The target is a transcriptional regulator from Burkholderiaceae: MRSDSTRFRIDPTPRRADGEYMAHARISANRADGSEYDVHMSGDLAGFELREDAIDYAKGWAQQWLHARFG

The starting antibody Fv, numbered sequentially along its heavy (H:) and light (L:) chains, is: VH: EVQLVQSGAEVKKPGASVKVSCKASGYTFTEYQIHWVRQAPGQGLEWIGYIRAKRGLATYARKFQGRVTMTADTSTSTVYMELSSLRSEDTAVYYCARLGYSSRRNLDYWGQGTLVTVSS VL: DVQVTQSPSSLSASVGDRVTITCRSSQSLSLSWSNNKLSWYLHKPGKAPQLLIYEASNRASGVPDRFSGSGSGTDFTLTISSLQPEDFATYYCQQSILFILTFGQGTKVEIK

Structure prediction before any mutation:
């Protein structure tokens, strides 16, 4: 999922642990030479019983984080 | 059919605590969040927080942080909300409600409400 | 935190009237979240609130088709195409961000 610009990518893949889905966001961007680098990794955010809820939470969190940094 | 049945009305003095129960039936209790919402006389709906029924882990609105505790008992499919240090402005009808199945962004089934009266 | 504002705060109408209620989210809600995550509820004294519309435009199960929702961005509308006696109630819109729910202040629909 992309948010707020084509510069950043959000990877909302949850971390599976202890019978739940942990919301987790990896935000990345490309360098001028096209290589990818991590801008920010959220760590564990919140746990959910359903994978879809964890993904939605991570997307929303990352979008708010990007907005706070880059407007 | 999904049902949420709440405990009965309570009358409390300022400074006391109240614990409201919400018994769920008709769905897999551990798969849904339960949210709490209240309405004081003459006021709108006010969100208090939610609990993940399976884990017993809660998130509270900033206004209630430090005064509210939510717990869940999976063996009885029951959620509890306890509000402490009661004041007259806490007089309200308190509702439990289930996070929606289709949208997961709204409250699709609601309890009947529990009137809590805090006499000054 | 996030706020949603309803307009009008109250209105008077007759059976059969077309009624329109609007909901506007604060500027922080429009940043990157989906416009389709707005819901509408009906609330009568002594009864629990009832979900009417979810994801801006979908009717909840059992809700008559005279109720419709529309809108996107920061502006949303609930329309009752032909008001019935049972529709006199208070209506609330509701947003959700990160499972934090925010209700509008309500719109009371009264008999003219």
């Amino acid at each position: 999922m992309r948010s707020d610009s084509t510069r950043f990518r959000i990877d909302p893949t949850p971390r599976r642990a202890d019978g739940e889905y942990m919301a987790h966001a990896r935000i990345s961007a490309n360098r001028a030479d096209g290589s990818e680098y991590d801008v920010h990794m959220s760590g564990d955010l919140a746990g959910f019983e359903l994978r879809e809820d964890a993904i939605d939470y991570a997307k929303g969190w990352a979008q708010q984080w990007l907005h706070a940094r880059f407007g | 059919e999904v049902q949420l049945v709440q405990s009965g009305a309570e009358v409390k003095k300022p400074g006391a605590s109240v614990k409201v129960s919400c018994k769920a039936s008709g769905y897999t209790f551990t798969e849904y969040q339960i949210h709490w919402v209240r309405q004081a006389p003459g006021q709108g709906l006010e969100w208090i927080g939610y609990i993940r029924a399976k884990r017993g882990l809660a998130t509270y609105a900033r206004k209630f942080q430090g005064r509210v505790t939510m717990t869940a008992d999976t063996s009885t499919s029951t959620v509890y909300m306890e509000l402490s240090s009661l004041r007259s402005e806490d007089t309200a009808v308190y509702y439990c409600a289930r996070l929606g199945y289709s949208s997961r962004r709204n409250l699709d089934y609601w309890g009947q409400g529990t009137l809590v009266t805090v006499s000054s | 935190d996030v706020q949603v504002t309803q307009s009008p705060s109250s209105l008077s109408a007759s059976v059969g009237d077309r009624v329109t209620i609007t909901c506007r989210s604060s500027q922080s809600l429009s940043l990157s979240w989906s416009n389709n995550k707005l819901s509408w509820y009906l609330h009568k004294p002594g009864k629990a609130p009832q979900l009417l519309i979810y994801e801006a435009s979908n009717r909840a199960s059992g809700v008559p088709d005279r109720f419709s929702g529309s809108g996107s961005g920061t502006d949303f509308t609930l329309t009752i195409s032909s008001l019935q006696p049972e529709d006199f109630a208070t209506y609330y819109c509701q947003q959700s961000i990160l499972f934090i729910l925010t209700f509008g202040q309500g719109t009371k629909v009264e008999i003219k």

All structures and outcomes below are computed predictions, and none has been measured in an experiment.

Q: H:Arg52 forms salt bridges with target Glu20 and Glu49 and hydrogen-bonds to the Gly47 backbone, while H:Arg55 pairs with Glu20 and bonds to the Asp18 backbone. What does H:R52K + H:R55G do?

A: The modelled interaction gets weaker, and no reliable pose emerges. This acidic patch probably favors arginine, though the trial cannot separate the two substitutions.

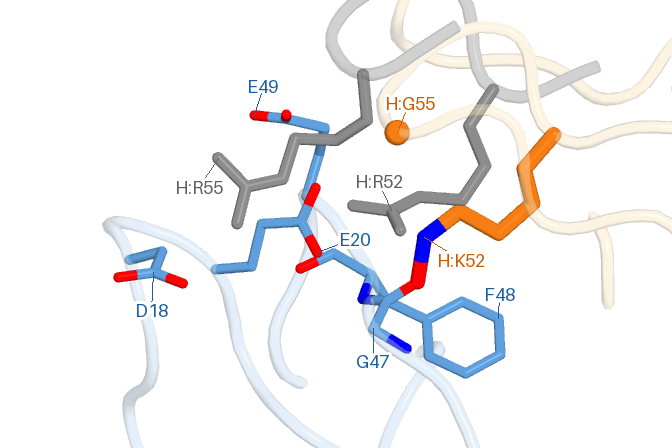
H:R52K + H:R55G is shown with old side chains in gray, new ones in orange and target Asp18, Glu20, Gly47 and Glu49 in blue. These views use one predicted model apiece and draw its polar contacts as dashes; only those that persist from model to model count as bonds in the text.

Q: What if H:R52N alone replaces the arginine that bridges target Glu20 and Glu49?

A: The predicted effect is negative. The pose is uncertain, but a short, neutral asparagine is unlikely to stand in for those salt bridges.

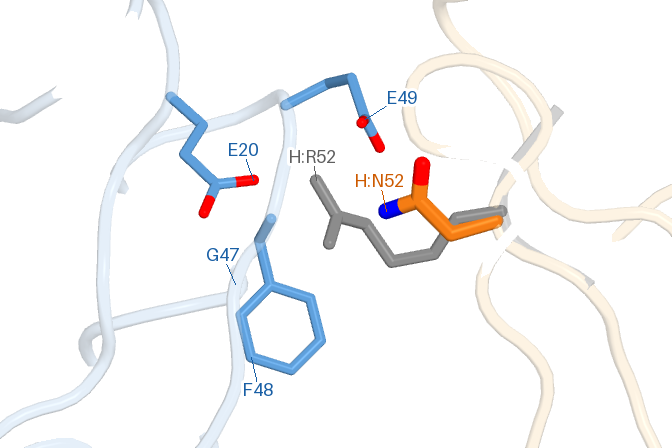
H:R52N is laid onto the earlier pose beside target Glu20, Gly47, Phe48 and Glu49.

Q: L:Leu98 rests against target Tyr57, Gly60 and Trp61. How does L:L98T fare?

A: It is expected to reduce affinity. Its contacts cannot be assigned, but the smaller, more polar threonine presumably covers this aromatic helix face less well.

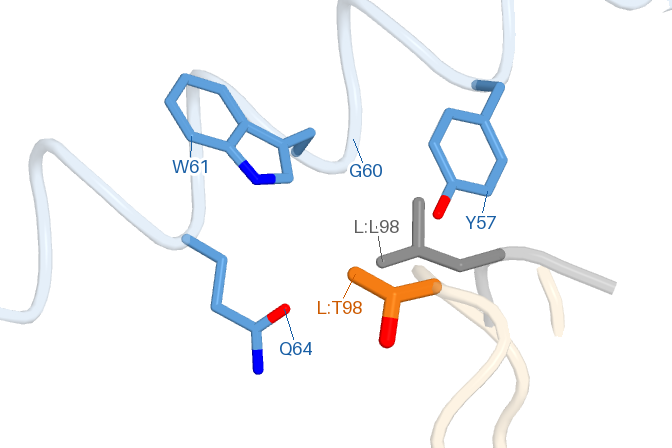
L:L98T appears with target Tyr57, Gly60, Trp61 and Gln64.

Q: H:Thr30 only grazes target Glu49, as L:Trp33 does target Gln63. What follows from H:T30L + L:W33Y?

A: The modelled interface deteriorates. With no dependable pose and such light original contacts, the cause is unclear.

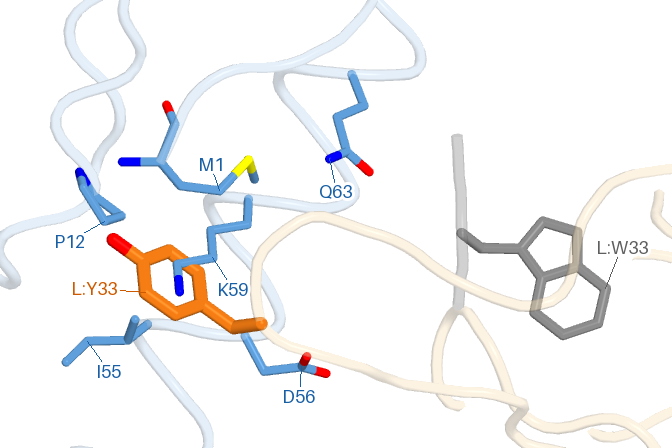
L:W33Y is overlaid on the earlier pose near target Asp56, Lys59 and Gln63.

Q: H:Gln33 brushes target Phe48, and L:Phe99 lies against target Phe48, Asp53 and Tyr57. What is the effect of H:Q33L + L:F99T?

A: The predicted effect is negative, and the binder cannot be placed with confidence. Lost aromatic packing is a plausible cause, although the heavy-chain substitution may contribute.

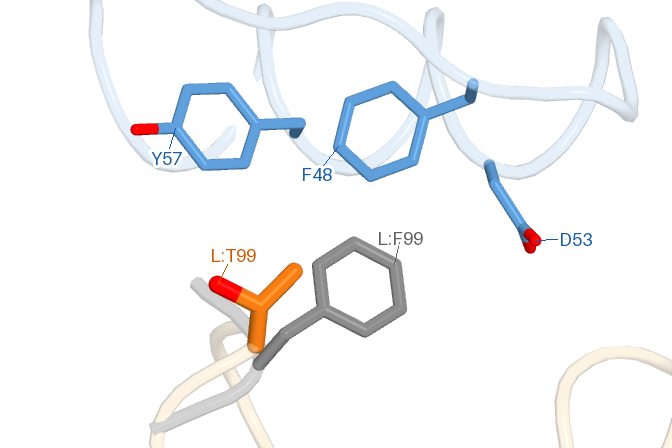
L:F99T is set onto the earlier pose with target Phe48, Asp53 and Tyr57.

Q: H:Arg52 and H:Arg55 both pair with target Glu20. What happens with H:R52I + H:R55I?

A: The modelled interaction weakens. No trustworthy pose is available, but isoleucine side chains offer neither charge nor hydrogen bonds, which likely matters beside carboxylates.

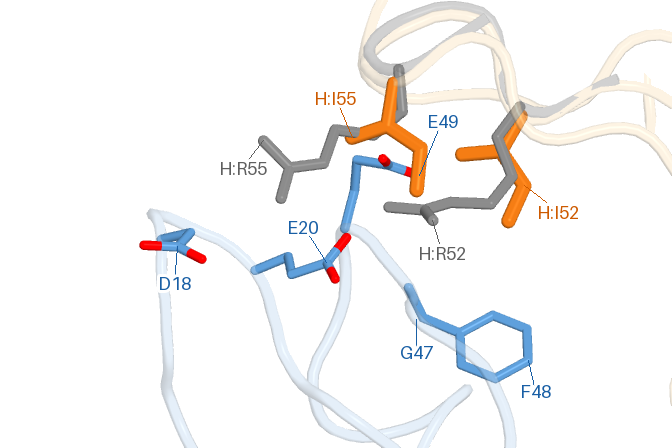
H:R52I + H:R55I is laid onto the earlier pose near target Asp18, Glu20 and Glu49.

Q: H:Leu57 has no consistent contact with the target. What does H:L57R do?

A: It is expected to enhance affinity and is carried forward into the best design so far. H:Arg57 forms a salt bridge with target Glu20, while H:Arg52 loses its bridges to Glu20 and Glu49 and settles against Phe48. Another positive charge seems to suit this patch, even as the pairings rearrange.

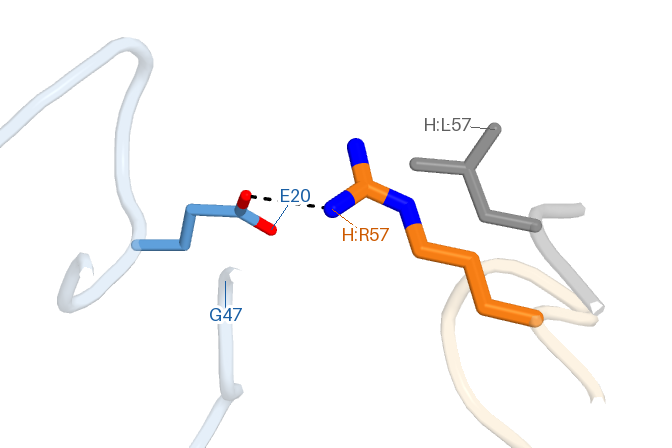
H:L57R is shown beside target Glu20 and Gly47.

Q: In this design, L:Trp33 leans on target Lys59 and Gln63. How does L:W33K compare?

A: The predicted effect is about neutral, so tryptophan stays. The lysine finds no lasting partner and the pose shifts: H:Ser102 bonds to target Asp53, H:Arg105 meets Asp56 and L:Leu31 meets Lys59, while H:Arg104 loses its bridge to Asp53. These gains and losses may cancel.

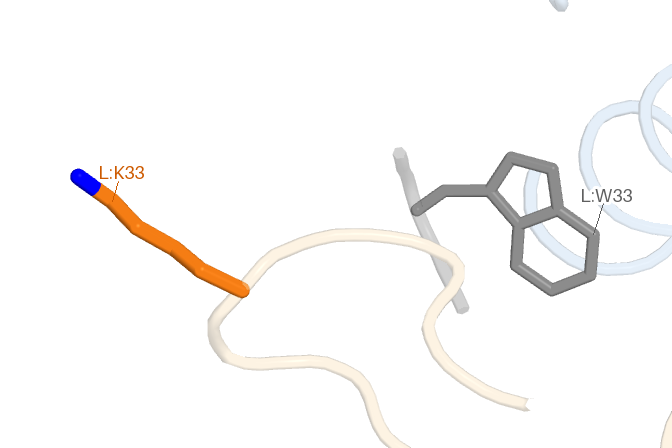
L:W33K is shown with the old binder laid onto the new pose and no target residue close enough to draw.

Q: L:Ile97 contacts target Gln64, whereas L:Ile100 has no steady target partner. What comes of L:I97L + L:I100P?

A: The modelled interface improves, and both substitutions are kept. L:Leu97 only skims target Tyr57 and Gly60, and L:Pro100 makes no stable contact. In a shifted pose, H:Arg52 regains its bridge to target Glu20 and packs against Gly47 and Glu49, but gives up its Gly47 hydrogen bond. H:Lys54 loses its packing on Glu49, and H:Arg55 its bridge to Glu20. A reshaped light-chain loop could be responsible, but neither substitution can be credited alone.

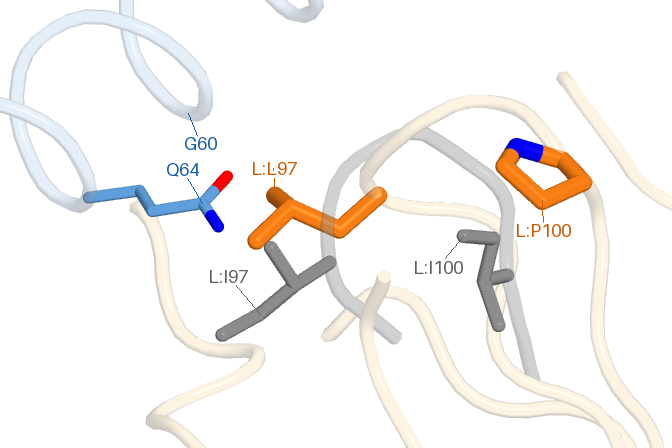
L:I97L + L:I100P appears with target Gly60 and Gln64.

Q: L:Leu98 now sits against target Tyr57 and Trp61. What does L:L98H do?

A: The modelled interaction gets much weaker, leaving no credible pose. As with threonine, a more polar side chain seems ill suited to this aromatic surface.

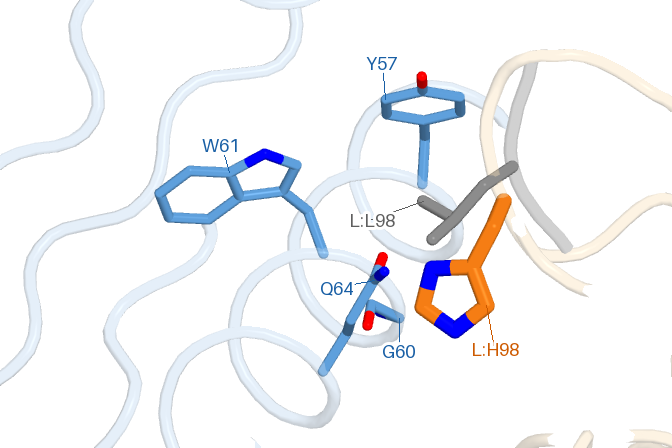
L:L98H is overlaid on the earlier pose with target Tyr57, Gly60, Trp61 and Gln64.

Q: H:Leu99 makes no regular contact with the target. How does H:L99Q fare?

A: The predicted effect is positive, and the substitution joins the best design so far. The glutamine also lacks a steady target contact. Elsewhere, the H:Lys54 backbone bonds to target Glu49, H:Arg55 meets Gly19, and H:Arg57 trades a salt bridge with Asp18 for a bond to its backbone. The benefit is presumably indirect, and these contacts do not reveal how it arises.

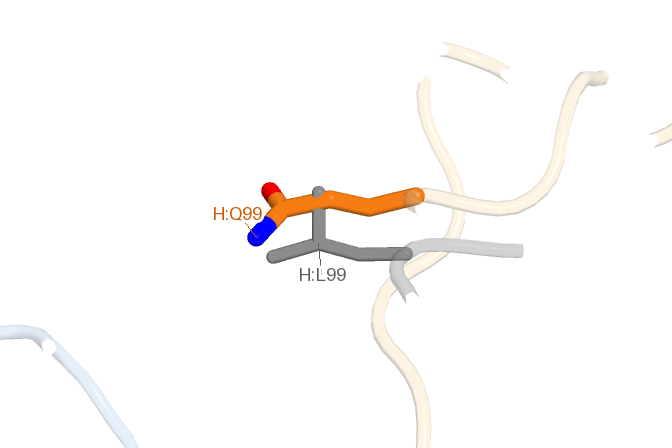
H:L99Q is shown with no target residue near enough to draw.

Q: L:Ser28 lightly touches target Gln64, and L:Leu98 covers target Tyr57, Trp61 and Gln64. What about L:S28H + L:L98E?

A: The pair is expected to reduce affinity sharply, and the pose is unresolved. A cost for placing charge against aromatic rings would fit the other L:Leu98 trials, though L:S28H may share the blame.

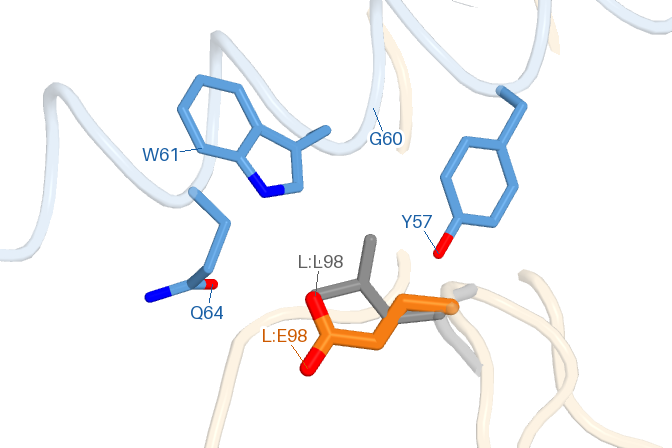
L:L98E is set onto the earlier pose beside target Tyr57, Gly60, Trp61 and Gln64.

Q: H:Arg52 pairs with target Glu20 and lies along Gly47, Phe48 and Glu49. What does H:R52H change?

A: The modelled interface deteriorates greatly. Histidine touches and hydrogen-bonds to target Glu49 but makes no bridge to Glu20. The bonds from H:Lys54 to Glu49 and H:Arg57 to Asp18 disappear, as does the packing of L:Trp33 on Gly60. Histidine probably lacks the reach and charge to hold this network together.

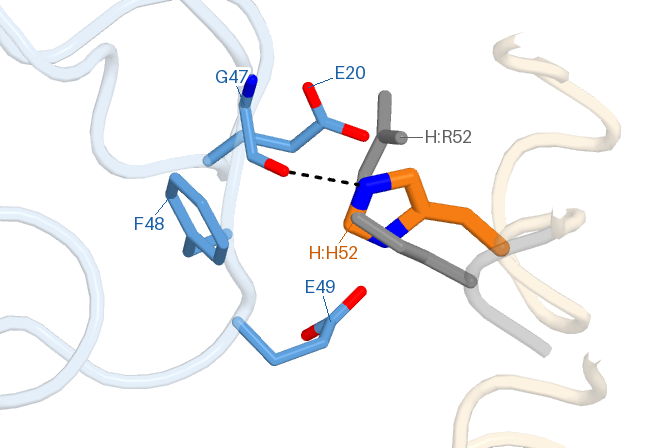
H:R52H appears with target Glu20, Gly47, Phe48 and Glu49.

Q: H:Arg55 bonds to the backbone of target Gly19, and L:Lys37 forms a salt bridge with target Asp56. What results from H:R55Y + L:K37Y?

A: The predicted effect is negative. In a different pose, H:Tyr55 rests on target Asp18 and Gly19, while L:Tyr37 touches Phe48 and hydrogen-bonds to Asp53. The new contacts apparently fail to offset the lost positive charges, though each substitution's share is unknown.

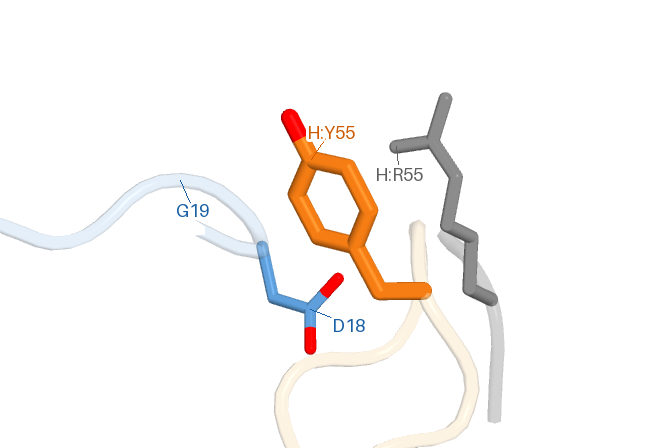
H:R55Y is shown near target Asp18 and Gly19, with the old binder laid onto the new pose.

Q: H:Arg52 spans target Glu20 and the stretch from Gly47 to Glu49. What does H:R52K do on its own?

A: The modelled interaction gets weaker. Lysine keeps the bridge to target Glu20 and bonds to the Gly47 backbone, but the packing along that stretch is lost. H:Lys54 loses its bond to Glu49, and H:Arg57 exchanges its Asp18 backbone bond and Glu20 packing for an Asp18 salt bridge. Charge alone seems insufficient without arginine's broad, flat guanidinium group.

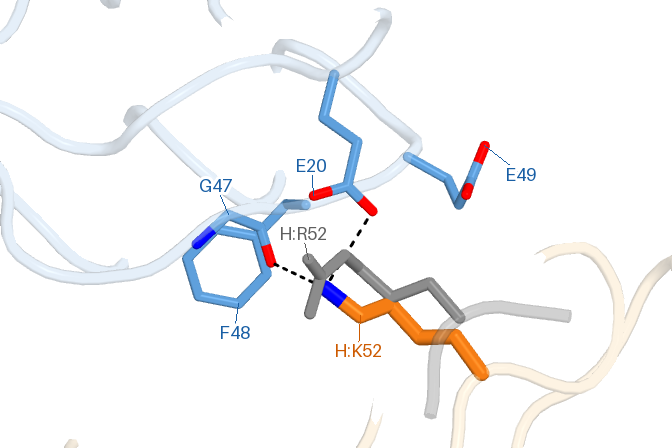
H:R52K is shown beside target Glu20, Gly47, Phe48 and Glu49.

The best design overall carries H:L57R + H:L99Q + L:I97L + L:I100P. Its modelled interaction is much stronger than that of the start, and its interface is predicted with moderate confidence.

Its sequence is: VH: EVQLVQSGAEVKKPGASVKVSCKASGYTFTEYQIHWVRQAPGQGLEWIGYIRAKRGRATYARKFQGRVTMTADTSTSTVYMELSSLRSEDTAVYYCARQGYSSRRNLDYWGQGTLVTVSS VL: DVQVTQSPSSLSASVGDRVTITCRSSQSLSLSWSNNKLSWYLHKPGKAPQLLIYEASNRASGVPDRFSGSGSGTDFTLTISSLQPEDFATYYCQQSLLFPLTFGQGTKVEIK

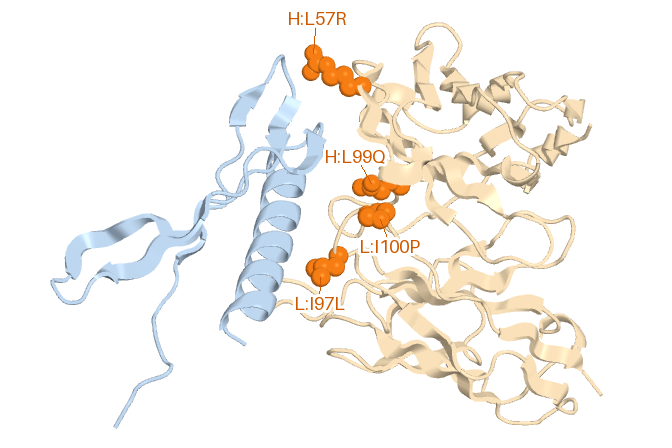
The final complex shows the target in pale blue, the binder in pale orange and the side chains that differ from the start as orange spheres.

Against this target, the predictions favor positive charge at two acidic patches and hydrophobic packing alongside them. Target Asp18, Glu20 and Glu49 face H:Arg52, H:Lys54, H:Arg55 and H:Arg57. Arginine outperforms every alternative tried at H:52 and beats leucine at H:57, while H:55 is only tested in pairs. On the target helix, Asp56 pairs with H:Arg105 and L:Lys37, and Glu52 and Asp53 accept hydrogen bonds from H:Ser102.

The aromatic surface of target Phe48, Tyr57 and Trp61 favors leucine at L:98 and probably phenylalanine at L:99. H:Gln99 and the combination of L:Leu97 with L:Pro100 are also favored, despite little direct contact. The predictions argue against replacing H:Arg52, even with lysine, against stripping positive charge from the contacts with the acidic patches, and against polar or charged side chains at L:98.